# Designing a minibinder against RimM

The target was ribosome maturation factor RimM from Synechococcaceae.

Target sequence: MEEQHPYRVVGILVGAHGLQGWVRVKLLSDFPARLTQPGRRWIRPLQSGASASGSVSPIPMDLEAGHYLPTKDLYRVKLTQIPDRTAAEQWIGSEILVLGQDRPILAEEEYYLPDLIGMTVVHQQGRQPIGTVVGLITAGDDVLEVKAGNDKVALIPFVKALVPLVDMESRCLVVDPPPGLLEAFLDWDPPSD

Starting binder sequence: NSRELNERRYRTAKRALRRAKRREEELEEEEDEDEDIIYEKAFVKEYIRILERIIKKLEEELQ

All structures and effects on binding described here were computed, not measured.

1. A42V+F43I+K45R, all in the binder's second helix, increased predicted affinity over the starting design. A42 had made no steady contact, whereas valine packed against target I12, G93 and E95. I43 kept phenylalanine's contacts with target L162 and P178 and exchanged L181 for I12. R45, unlike the lysine, reached target L46 and Q47, hydrogen bonding to the Q47 backbone. The pose also shifted, bringing binder E35 to target V14 and R24. The broader interface probably helped, though no single edit could be credited. This variant became the reference, the best design so far and the base for further edits.

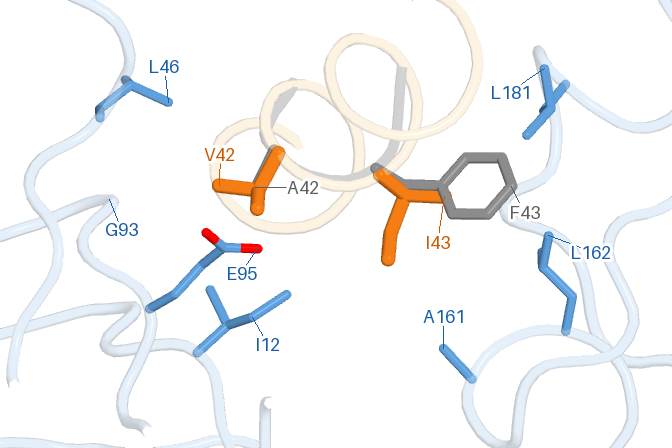
F43I and A42V near target I12, G93, E95 and L162, with old side chains in gray, new ones in orange and target residues in blue. Throughout, dashed lines are the polar contacts of just the one model drawn; the description keeps to bonds found in a majority of the models.

2. With A13K+V42K+I54F, the binder was predicted to bind far more weakly, and no reliable pose emerged. In the reference, A13 grazed target L155, V42 lay against I12, and I54 rested on I137 and V143. Placing charged lysines and a bulky ring at these largely nonpolar sites may have spoiled the fit. The edits were dropped.

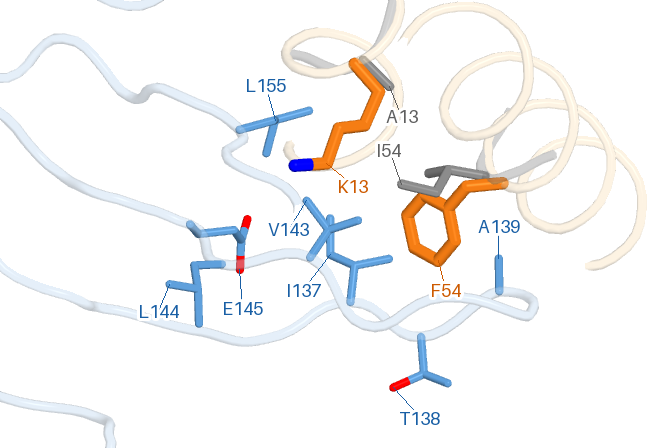
I54F and A13K with target I137, V143 and L155.

3. T12V+A16R+Y47N came out far behind in the prediction, also without a trustworthy pose. Binder T12 had touched target L155, while A16 had no steady partner. Binder Y47 had hydrogen bonded to the backbone of target L155 and packed against P157, L181 and F185. Asparagine is much shorter and more polar, so it could probably not fill both roles.

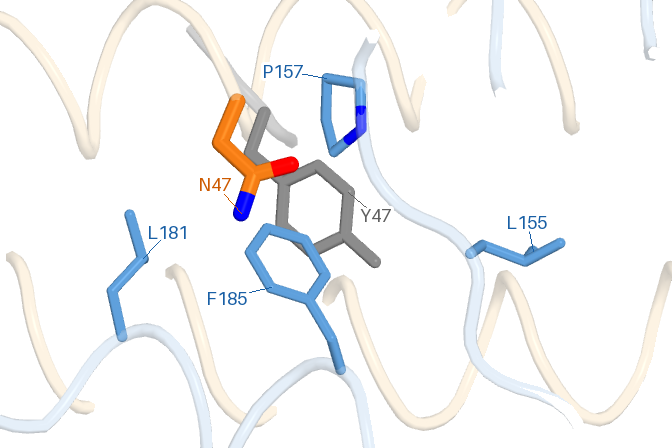
Y47N with target L155, P157, L181 and F185.

4. Predicted affinity fell sharply for T12V+Y39L+Y47W. Binder V12 kept target L155 and added V153. L39 still touched target I12 and K26, but lost the tyrosine's contacts with L28 and P178. W47 packed against target L155, P157 and F185, yet gave up L181 and the backbone hydrogen bond. A large aromatic ring at 47 thus seemed insufficient, although the smaller side chain at 39 may have shared the blame.

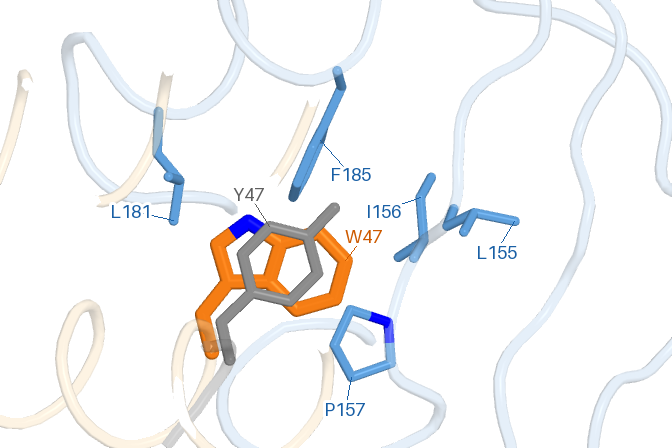
Y47W with target L155, P157, L181 and F185.

5. The R15I+V44L+Y47F variant was predicted to bind more weakly than the reference. Binder R15 had only brushed target W188, and isoleucine found no steady contact. L44 packed against target L181, which valine had merely grazed. F47 stayed on target P157 and F185 but lost L181 and the hydrogen bond to L155. Since phenylalanine is tyrosine without its hydroxyl, this suggested that the hydroxyl mattered, without proving it.

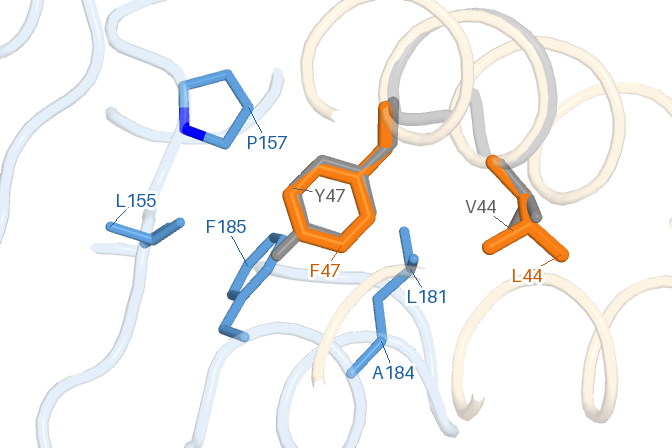
Y47F and V44L with target L155, P157, L181 and F185.

6. Y47M+R49Y produced a large decrease in predicted affinity. Binder M47 touched target L181 and F185, but lost P157 and the bond to the L155 backbone. R49Y removed a positive charge lying close to target R44, although the tyrosine found no partner. Elsewhere, binder R19 lost a salt bridge to target D189. Any relief of repulsion was apparently outweighed by the losses.

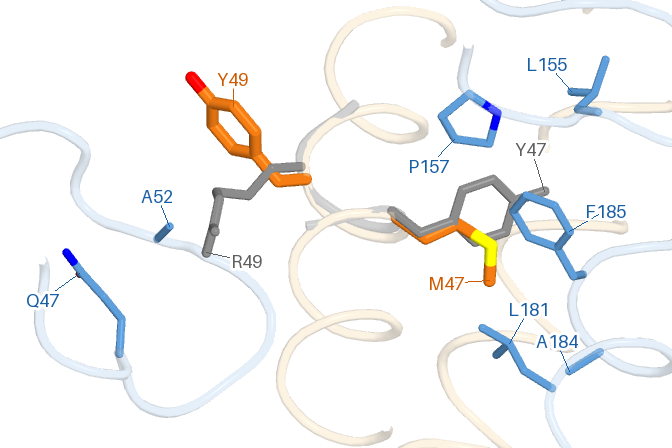
Y47M and R49Y with target Q47, L155, P157, L181 and F185.

7. T12G+K57S came out behind in the prediction. Binder K57 had hydrogen bonded to the backbone of target T138 and lain along T138 and A139, while the short serine hardly reached A139. G12 kept only a trace of threonine's contact with target L155, and glycine also tends to destabilize helices. Binder E40 and R45 lost backbone hydrogen bonds too. Either shortening could have contributed, and the reference was kept.

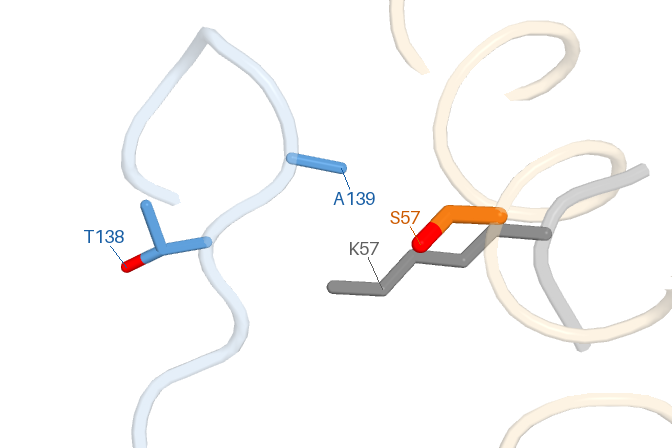
K57S with target T138 and A139.

8. For E40Y+R45I, predicted affinity increased. Binder E40 had touched target P178 and hydrogen bonded to the G180 backbone, whereas tyrosine lay against both P178 and P179. I45 kept target L46 and exchanged Q47, including its hydrogen bond, for S48. Binder R23 gained a bond to the backbone of target P179, though some other contacts were lost. Aromatic rings pack well on proline and isoleucine suits a leucine neighbor, so nonpolar packing plausibly repaid the lost bonds. Both edits were carried into the new reference.

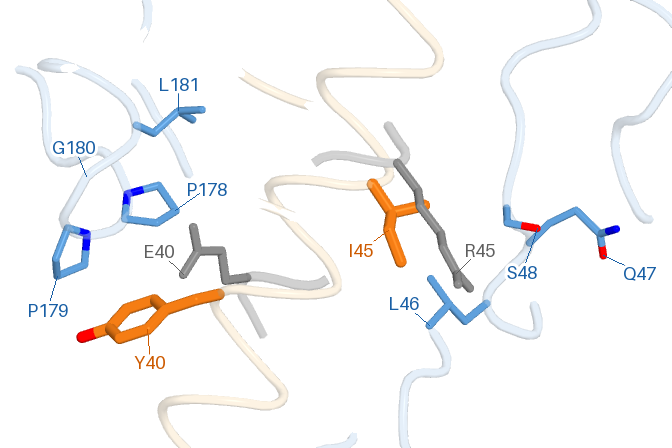
R45I and E40Y with target L46, S48, P178 and P179.

9. E35D+E46D left predicted affinity essentially unchanged. Binder D35, like the glutamate, touched target V14 and formed salt bridges with R24 and K72. D46 remained close to the like charge of target E95. Both edits shortened a side chain while preserving its charge and partners, which fitted the neutral result. Neither was kept.

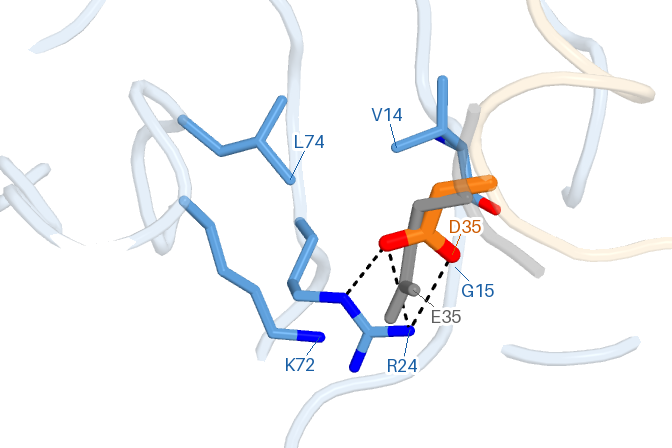
E35D with target V14, R24 and K72.

10. R23L+Y40N+Y47R was predicted to bind much more weakly, and its pose was too uncertain to read. Leucine's side chain could not supply the hydrogen bond from binder R23 to target P179, and asparagine lacked the ring that Y40 laid on P178 and P179. Arginine put a charge where binder Y47 had met the nonpolar target P157 and L181. Any of these could have been costly.

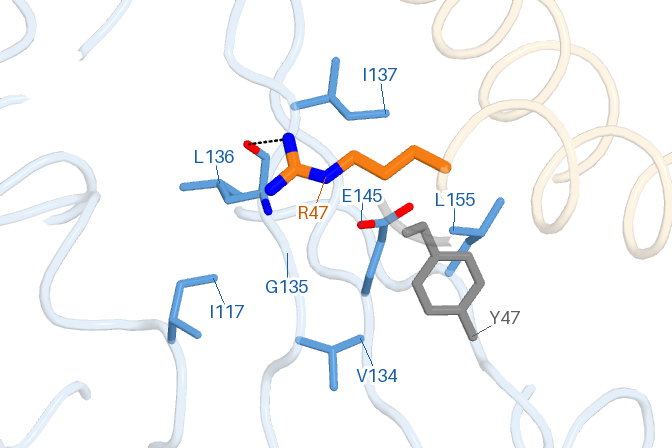
Y47R with target L136, I137, E145 and L155.

11. R9Y+R11S+Y47F fell far behind in the prediction, with no dependable pose. Binder R9 had formed a salt bridge with target E145, hydrogen bonded to the L136 backbone and packed against I137, while R11 had no steady contact. Y47F again removed the hydroxyl. The drop was larger than in variant 5, hinting at an added cost from losing R9, although the backgrounds differed.

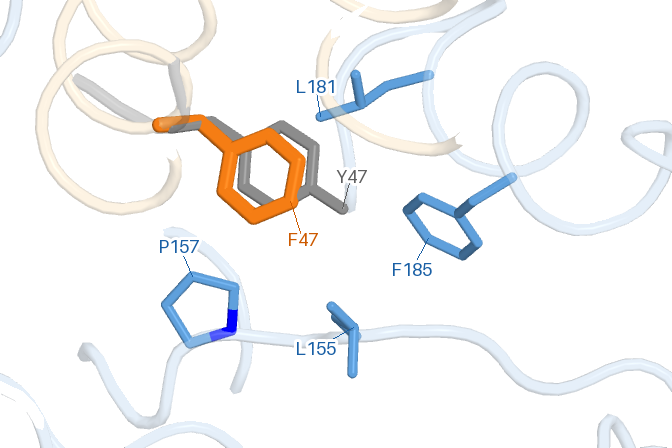
Y47F with target L155, P157, L181 and F185.

12. A13K+Y47P greatly decreased predicted affinity, and the binder could not be placed with confidence. Proline could not reproduce the reach of binder Y47 to target L155, P157 and L181, and it tends to break a helix. A13K again put a long, charged side chain beside target L155. Both variants containing it fared badly, but each carried other suspect edits.

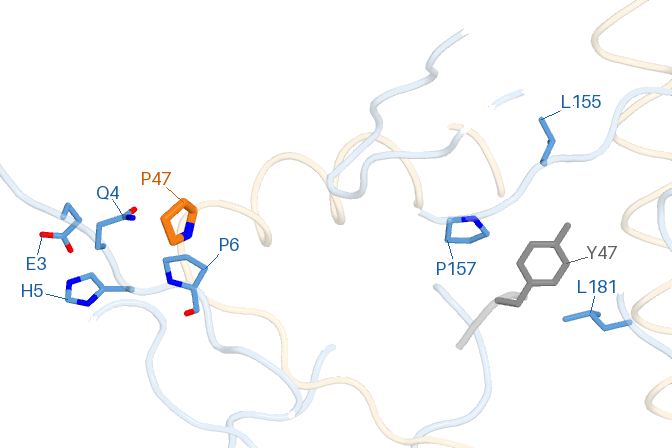
Y47P with target L155, P157 and L181.

13. The E35D+I54V variant came out about level with the reference in the prediction. Binder D35 kept target V14 and the R24 salt bridge, lost the bridge to K72 and touched L74. V54 stayed on target I137 and A139 but no longer reached V143. A slightly smaller branched side chain therefore seemed tolerable at 54. The reference stood.

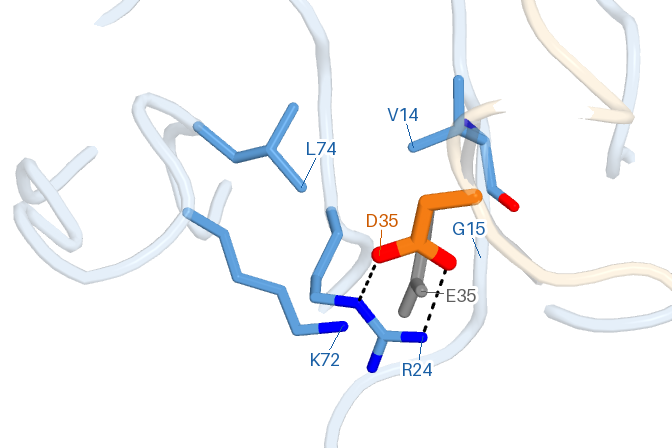
E35D with target V14, R24, K72 and L74.

14. With R9E+I43V+I48V, predicted affinity dropped steeply. Binder E9 still touched target I137, but the hydrogen bond to L136 vanished and the salt bridge with E145 became a meeting of like charges. V43 retained target L162 and P178 while losing I12 and A161. Binder position 48 made no steady contact either way, and R53 and K57 lost their bonds to the target backbone. Charge reversal was the likeliest cause, perhaps compounded by thinner packing at 43.

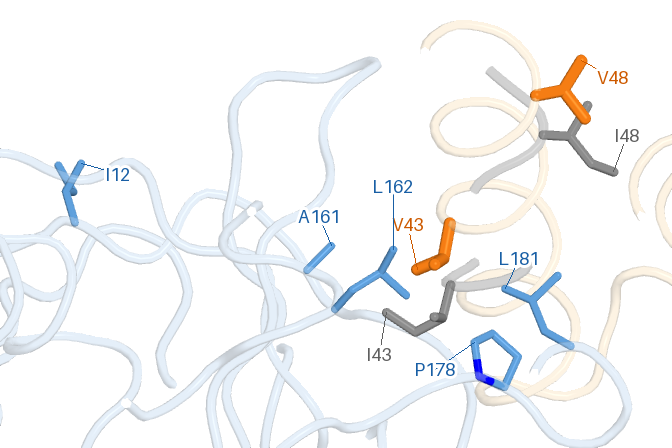
I43V and I48V with target I12, A161, L162 and P178.

15. R11K+R19L+E46K made no clear difference to predicted affinity. Binder position 11 remained without a steady partner, and L19 packed against target A184 and F185 as arginine had. K46 turned the repulsion with target E95 into a salt bridge, but came close to the positive R44. The two electrostatic effects may have canceled, and the edits were not retained.

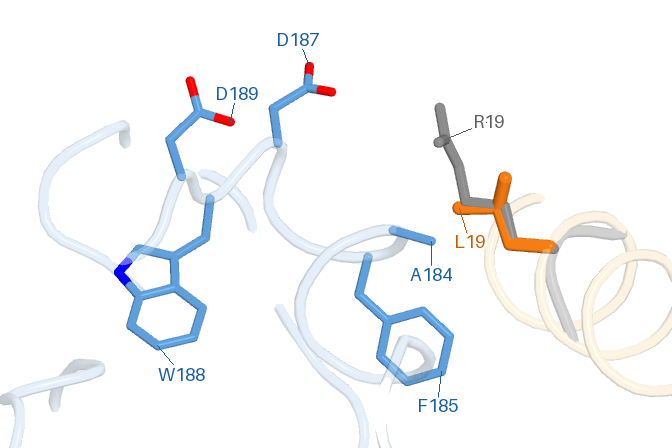
R19L with target A184 and F185.

The best design overall was variant 8, which differed from the start by E40Y+A42V+F43I+K45I. It was predicted to bind more tightly than the starting design, with a confidently modeled interface.

Final binder sequence: NSRELNERRYRTAKRALRRAKRREEELEEEEDEDEDIIYYKVIVIEYIRILERIIKKLEEELQ

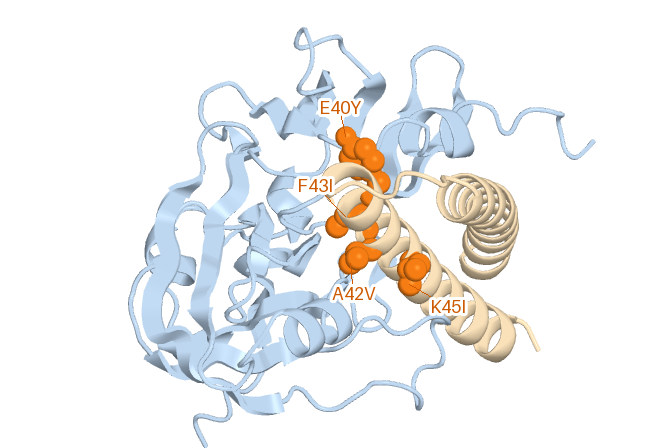
The final complex, with the target in pale blue, the binder in pale orange and side chains that differ from the start as orange spheres.

The predictions favored tyrosine at binder position 47, where it joined a hydrogen bond to the target L155 backbone with packing on P157 and L181. Every variant replacing it fell behind, although none changed it alone. They also favored arginine at binder 9, facing target E145, and a long hydrogen bond donor such as lysine at 57, reaching the T138 backbone. Binder R23 and R53 supplied further backbone bonds, to target P179 and A139.

Along the binder's second helix, the preferred combination was largely nonpolar: tyrosine at 40 on the target prolines, valine at 42 and isoleucine at 43 around target I12, and isoleucine at 45 against target L46. Either acidic residue served at binder 35, opposite target R24, and either isoleucine or valine at 54, against target I137. Binder positions 11, 19 and 46 appeared tolerant of the changes tried.

Because edits always came in groups, the warnings were inferences. The predictions argued against replacing binder Y47, putting a negative charge at 9, shortening 12 and 57 together, or combining lysines at 13 and 42 with a bulky ring at 54.